# Tuning a nanobody against a Flavobacterium protein

The starting design is a nanobody (VHH) modelled against a gamma-glutamylcyclotransferase family protein from Flavobacterium, possibly just one domain of it.

Target sequence: MEKLFAYASLKNEDHQKDLFGRILEGTPETLVGYILKEIQIEEEFGLVHYPIINETNKTEDTISGMLYEVTKQELNQVDRYEGLHYRRVEVHLQSNQKAWAYSAAI

Starting nanobody: QVQLQESGGGVVGPGGSLRLACAFSGRTSFIKTSAWFRQTPGEERDFVAAIDKKDGSTSYGDFVEGRFTITRDNAKNTVNLQMNFLKPEDTADYYCAALVEGPLGRWQYYWGQGTQVTVSS

Predicted complex (target, then binder):
Amino acid sequence: MEKLFAYASLKNEDHQKDLFGRILEGTPETLVGYILKEIQIEEEFGLVHYPIINETNKTEDTISGMLYEVTKQELNQVDRYEGLHYRRVEVHLQSNQKAWAYSAAI
Amino acid sequence: QVQLQESGGGVVGPGGSLRLACAFSGRTSFIKTSAWFRQTPGEERDFVAAIDKKDGSTSYGDFVEGRFTITRDNAKNTVNLQMNFLKPEDTADYYCAALVEGPLGRWQYYWGQGTQVTVSS
């Protein structure tokens, strides 16, 4: 089992069921040294936006989220769906646990 | 991924009616909004109609003037566009579109291949 820190739409149980075929059990967690940003792109019928995280290495910068236990195959499903826009990186949580998180690919 | 397939295009006389359908397949639970657009050669795509997946609210482009109705059939994973009182100006390729929110929160548009509507005098 792998540990995954989720800060956005992956926390939605409907997305979990559709992507993994199960609802994930998670615990509240905090990621330190990162800021959450939203990138906005103009499209044909409105603004489209998506969340990213950027490393700052400042202890005052925190992101609240959920820590899940997932399989390697489940991580690969997320990688395949989002691979061009996000990259998977290893992070250290406020609890001193290591986890995967998805950061901006650029 | 989401795949979209349009159908129902064809040739009609002025004042006629057509019903377009769009069938969705793949990860359809991620669809937030379904829409129709149209395009004539050399022009940008014009917004025709949209319907929200969750609450069913609709919106229409100004040129529709009450003549078209967008509806959804959740059981069949389809969206339909009933077009009435068609005018020669409605001649265009009609495209189905879906606005999808991915599992990490990125929104993306998916497009069908289009279906031609021709209103000839």

Numbering runs sequentially along each chain, without an antibody scheme. Every structure and binding verdict here comes from computation rather than measurement.

The nanobody's CDR1 (R27, S29, F30) lies against target H15, D18 and Y81. In CDR3, E101 hydrogen-bonds to target S9, P103 pairs backbones with target L10, and L104 nestles among target V78, E82, Y86 and Y102. Further along, binder R106, W107 and framework W111 meet target Y50, H85, H49 and F45.

Mutations are always in the binder. Each mutant is built on and compared with the running best, initially the starting design.

## G105->Y

In CDR3, G105 grazes target S9, H49, Y50 and P51. What does an aromatic ring do here?

Prediction: The mutant comes out behind, with no reliable placement on the target. The loop may need glycine's small size or backbone freedom.

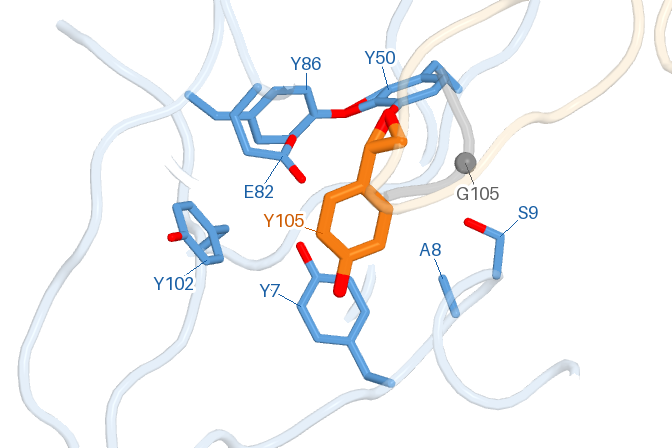
G105->Y near target S9, Y50 and Y86, with the old side chain gray, the new one orange and target residues blue. Each close-up shows one of several predicted models, with close polar atoms joined by dashes; the text follows the consensus of the predictions, so the two can differ.

## A97->Y + G105->N

A97, at the base of CDR3, makes no consistent target contact, while G105 skims the surface. How do a ring and a small amide fare?

Prediction: They fall behind, and the binding pose is uncertain. Losing glycine could again be responsible, though Y97 might also disturb the loop.

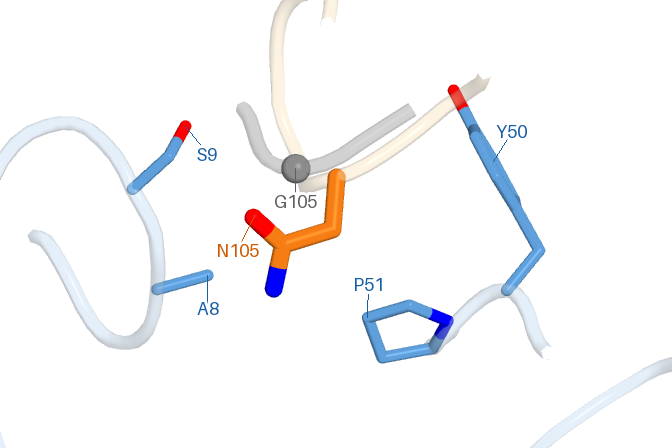
G105->N beside target A8, S9, Y50 and P51.

## L104->Y + R106->Q

L104 packs among target V78, E82, Y86 and Y102, and R106 contacts target Y50 and H85. What follows from enlarging one and neutralizing the other?

Prediction: The pair trails the running best and finds no dependable pose. Tyrosine may crowd the pocket, or glutamine may lack arginine's reach.

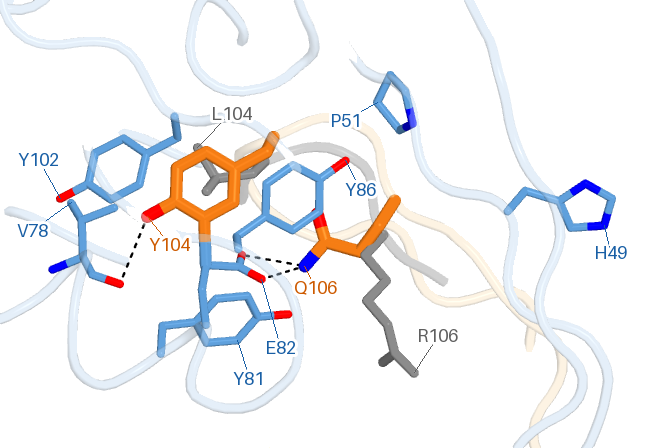
L104->Y + R106->Q with target H49, V78, E82, Y86 and Y102.

## G102->R + Y109->W

Both CDR3 residues make only glancing contact, G102 with target S9, H15, Y81 and E82, and Y109 with target F45 and G46. How do larger side chains compare?

Prediction: This mutant comes out ahead and becomes the running best. R102 packs against target Y81 and E82, hydrogen-bonds to the Y81 backbone and forms a salt bridge with E82. W109 remains peripheral, so arginine is the likelier contributor, though it is not tested alone. CDR1 also shifts: R27 gains a hydrogen bond to target Y81, while S29 leaves target D18.

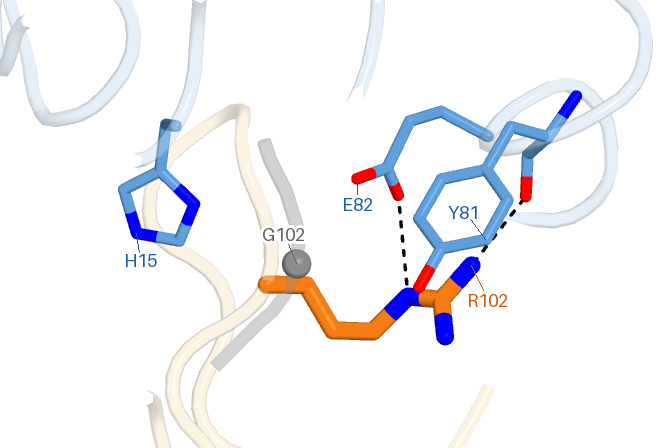
G102->R among target H15, Y81 and E82.

## R102->K + G105->L

R102 grips target Y81 and E82, and G105 passes lightly over the area around target P51. What happens with lysine and leucine?

Prediction: The mutant lands far behind, without a trustworthy pose. Lysine keeps the charge, so crowding at 105 is a plausible cause, but both mutations may contribute.

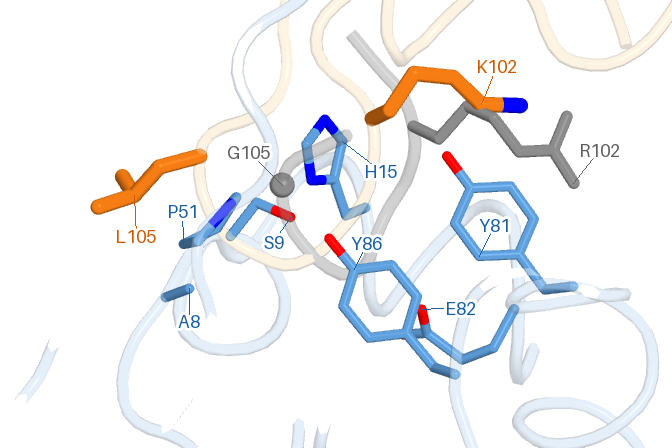
R102->K + G105->L near target S9, P51, Y81 and E82.

## P103->V + R106->Y

P103 pairs with the target's L10 backbone and packs against L19 and Y81. R106 now forms a salt bridge with target E43, besides touching Y50 and H85. How do valine and tyrosine fare?

Prediction: Together they come out far behind, with no settled pose. Tyrosine cannot supply that salt bridge, but this mutant alone cannot separate the two effects.

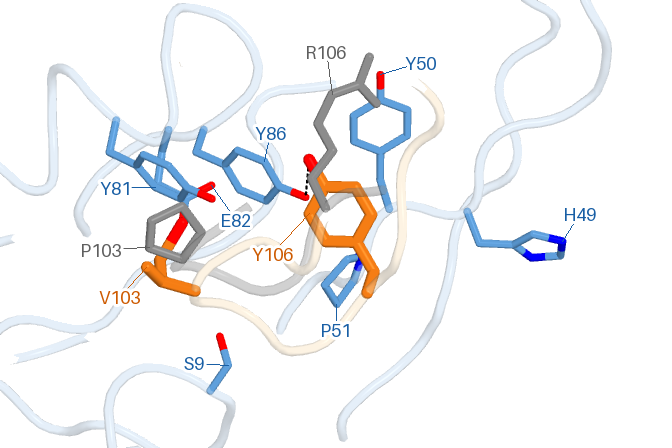
P103->V + R106->Y with target Y50, Y81, E82 and Y86.

## F30->Y + R102->K

In CDR1, F30 rests on target D14, H15 and D18, while R102 holds target Y81 and E82. What do two conservative swaps do?

Prediction: They finish behind. K102 only brushes the target, Y30 loses target D14, and binder E101 loses its hydrogen bond to target H15. Charge alone may be insufficient at 102, where arginine offers more hydrogen-bond donors.

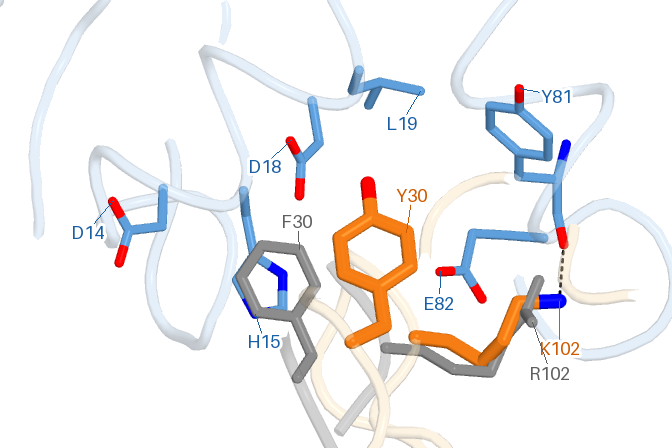
F30->Y + R102->K beside target D14, H15, D18, Y81 and E82.

## L104->V

L104 packs against target L10, V78, E82, Y86 and Y102, and its backbone hydrogen-bonds to E82 and Y86. How does a shorter hydrophobic residue compare?

Prediction: Valine comes out far behind, and the pose becomes unreliable. This single mutation suggests that the pocket needs leucine's reach and shape.

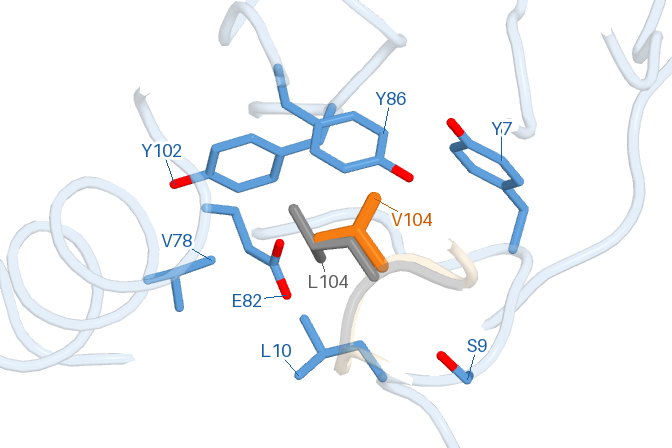
L104->V amid target L10, V78, E82, Y86 and Y102.

## P103->M + W107->Y

P103 sits by target L10, L19 and Y81. Its CDR3 neighbour W107 packs against target H49 and pairs backbones with it. What changes with methionine and a smaller ring?

Prediction: The result is behind the running best. M103 adds contacts with target H15 and E82, but Y107 loses the backbone pairing, and binder E101 loses its bond to target H15. Those losses may outweigh the gains.

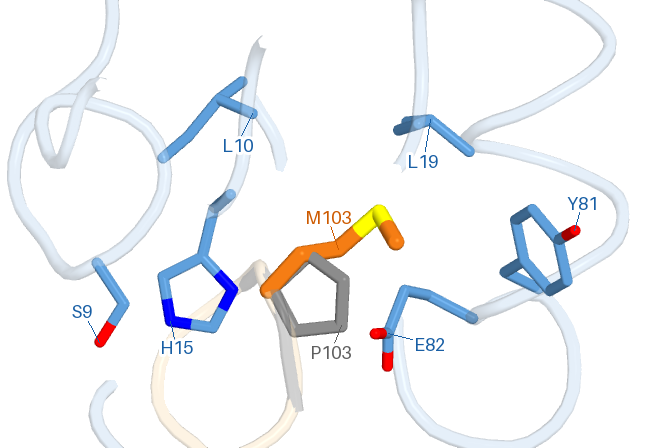
P103->M surrounded by target L10, H15, L19, Y81 and E82.

## E101->T + L104->M

E101 hydrogen-bonds to target S9 and H15, and L104 fills the pocket by target Y86. How do a shorter polar residue and an unbranched hydrophobic one perform?

Prediction: The mutant drops far behind and cannot be placed with confidence. Threonine may fall short of glutamate's partners, and methionine may fit less snugly.

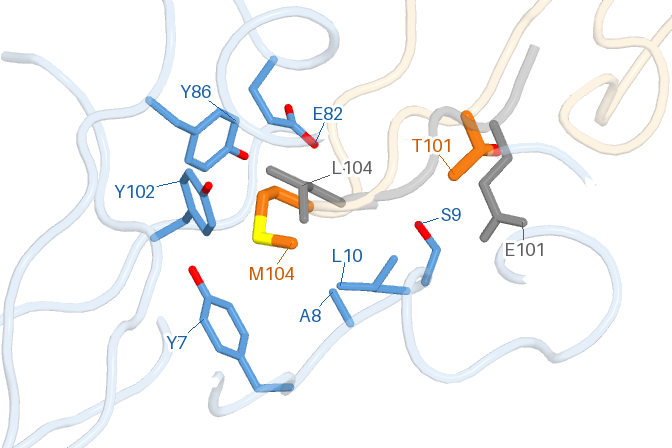
E101->T + L104->M near target S9, L10, E82, Y86 and Y102.

## P103->A

P103 presses its ring against target L19 and Y81 while pairing backbones with L10. Does the ring matter?

Prediction: Alanine comes out about level, and the running best stays. A103 keeps the backbone bond and packs against target H15 and Y81. Binder R106 gains a salt bridge with target E82, while R27 loses target Y81. Proline's rigidity appears dispensable.

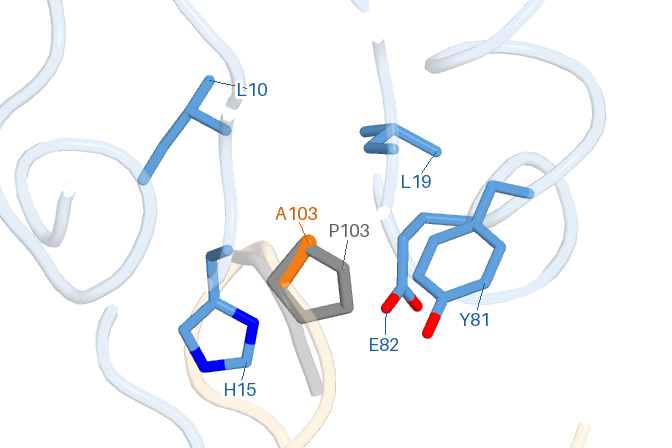
P103->A with target L10, H15, L19 and Y81.

## P103->R + G105->S

P103 occupies the space by target L19 and Y81, and G105 skims target S9 and P51. What do a positive charge and a small hydroxyl bring?

Prediction: This pair ends far behind, lacking a credible pose. Arginine may suit the partly hydrophobic site poorly, and even serine may be too much at 105.

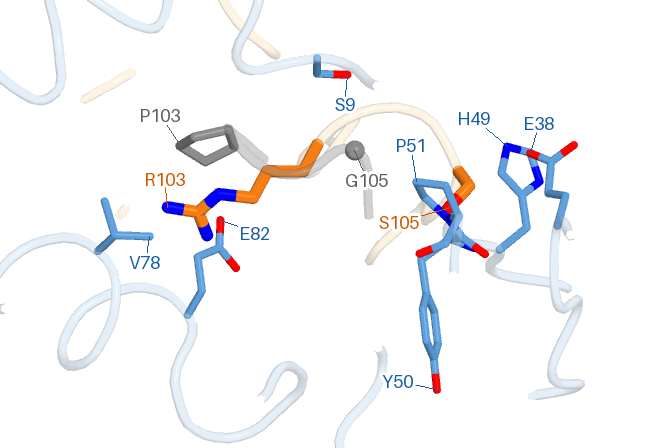
P103->R + G105->S overlaid on the earlier design's pose, near target S9, P51, V78 and E82.

## S29->K + Q108->E

S29 in CDR1 now has no consistent target contact, and Q108 in CDR3 just grazes target V48. What is the effect of charging both?

Prediction: The mutant moves ahead, and both mutations join the running best. K29 packs against target D14 and forms a salt bridge with it, while E108 only brushes target H85. The new charge pair is the likelier explanation, though neither mutation is isolated.

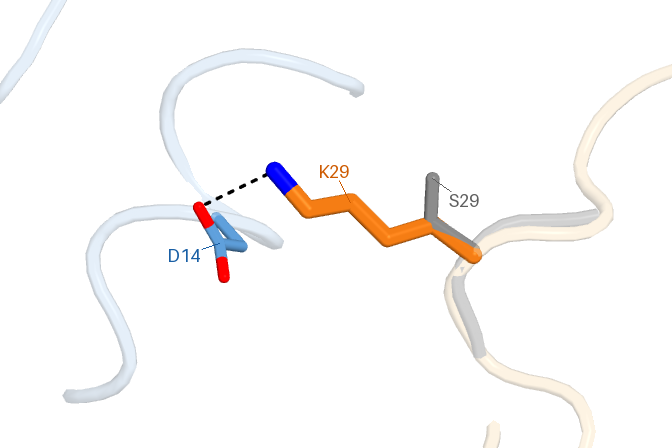
S29->K beside target D14.

## P103->V

P103 still pairs with target L10 and packs against L19 and Y81. What does valine do on its own?

Prediction: It comes out ahead and becomes the running best. V103 keeps those contacts, adds packing against target H15 and E82, and hydrogen-bonds to E82 through its backbone, probably using the NH that proline lacks. Binder L104 and R106 each give up a backbone hydrogen bond. Since alanine only drew level, valine's fuller packing probably matters. The result also points to R106->Y as the problem in the earlier pairing, although the background has changed.

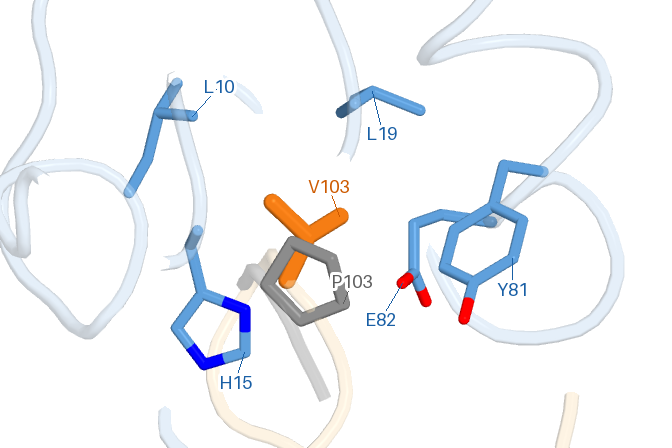
P103->V among target L10, H15, L19, Y81 and E82.

## F30->L + V103->L

F30 covers target D14, H15 and D18, and V103 fits between target H15, L19, Y81 and E82. How does leucine serve at both sites?

Prediction: The mutant falls far behind, with an uncertain pose. Position 30 may need a flat ring, or leucine may be awkward at 103.

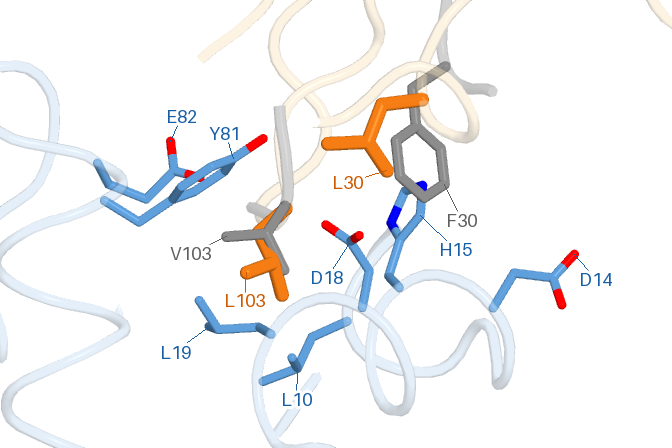
F30->L + V103->L with target D14, H15, D18, L19 and Y81.

## V103->I + G105->S

V103 packs near target L19 and Y81, and G105 lightly meets target S9, H49, P51 and Y86. What do two small enlargements do?

Prediction: They leave the mutant far behind, with no dependable placement. Every replacement of G105 has gone this way, making serine the stronger suspect, though isoleucine is not cleared.

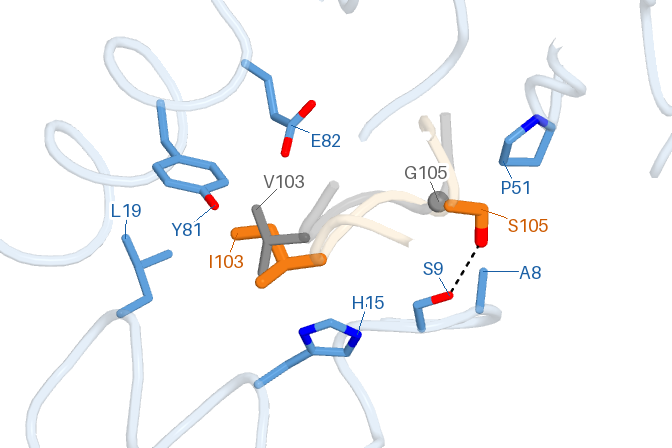
V103->I + G105->S near target S9, H15, L19, P51 and Y81.

## F30->Y + T33->S

F30 lies on target D14, H15 and D18, while T33, also in CDR1, makes no consistent contact. What comes of adding a hydroxyl and removing a methyl?

Prediction: The pair comes out far behind. Y30 adds hydrogen bonds to target D18 and the D14 and H15 backbones, and binder R106 gains a salt bridge with target E43. S33 stays off the target. Binder E101 loses its packing against target S9 and its bond to H15, but the contacts do not readily explain so large a drop.

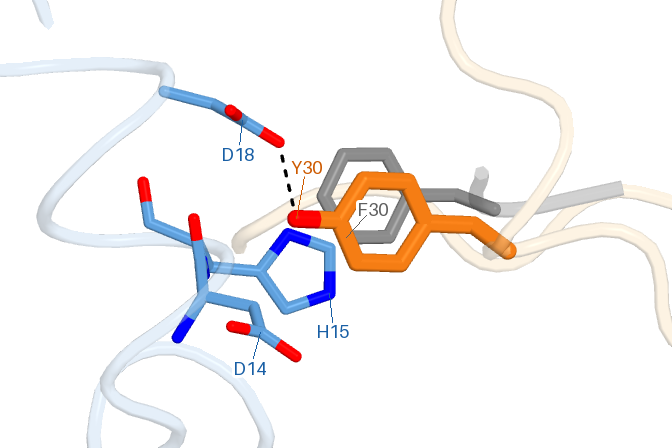
F30->Y against target D14, H15 and D18.

## G105->M

G105 makes only faint contact with target S9, H49, P51 and Y86. How does a flexible side chain fare?

Prediction: Methionine finishes far behind, without a reliable pose. Glycine's sparse contacts probably conceal a tight space or a demanding backbone turn.

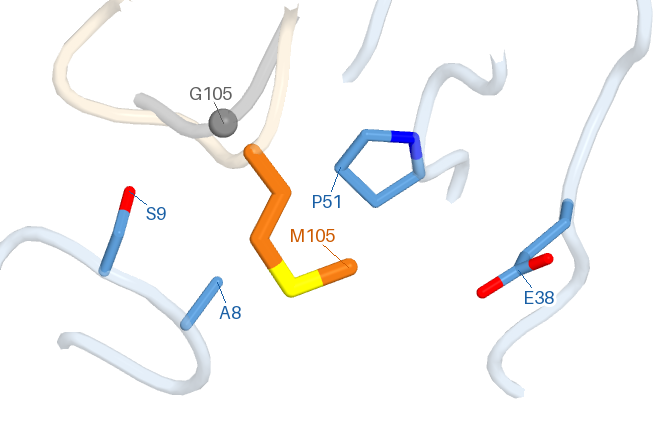
G105->M near target A8, S9, E38 and P51.

## What this target wants from a binder

The overall best carries S29->K + G102->R + P103->V + Q108->E + Y109->W. It comes out far ahead of the start in the prediction, with a moderately confident interface.

Final nanobody: QVQLQESGGGVVGPGGSLRLACAFSGRTKFIKTSAWFRQTPGEERDFVAAIDKKDGSTSYGDFVEGRFTITRDNAKNTVNLQMNFLKPEDTADYYCAALVERVLGRWEWYWGQGTQVTVSS

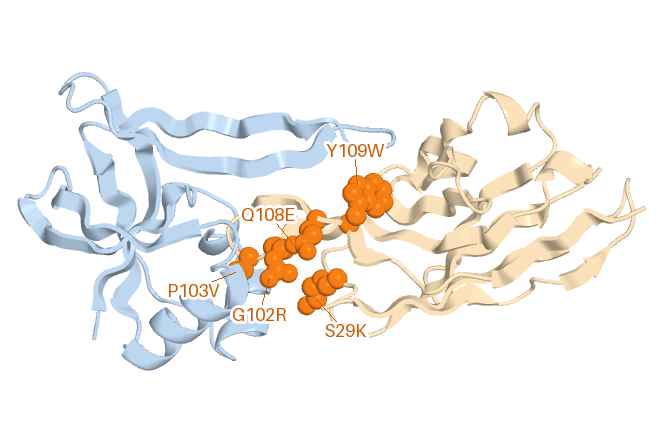
The final complex, with the target pale blue, the binder pale orange and side chains that differ from the start as orange spheres.

The predictions favor an interface centred on CDR3: glutamate at 101 for target S9 and H15, arginine at 102 for target Y81 and E82, compact valine at 103 beside target L19, leucine at 104 in the pocket by target Y86, and glycine at 105. They also favor retaining binder R106 against target Y50 and H85, and W107 along target H49.

In CDR1, the favored arrangement sets R27 and K29 against the target's acidic D18 and D14, with F30 resting on that helix. At the other edge, binder W109 and framework F37 and F47 end up packing against target F45.

The clearest predicted things to avoid are a side chain at 105 and shortening L104 to valine. Replacing binder F30, E101, R102, R106 or W107 also looks unfavorable, though those changes are only tested alongside other mutations.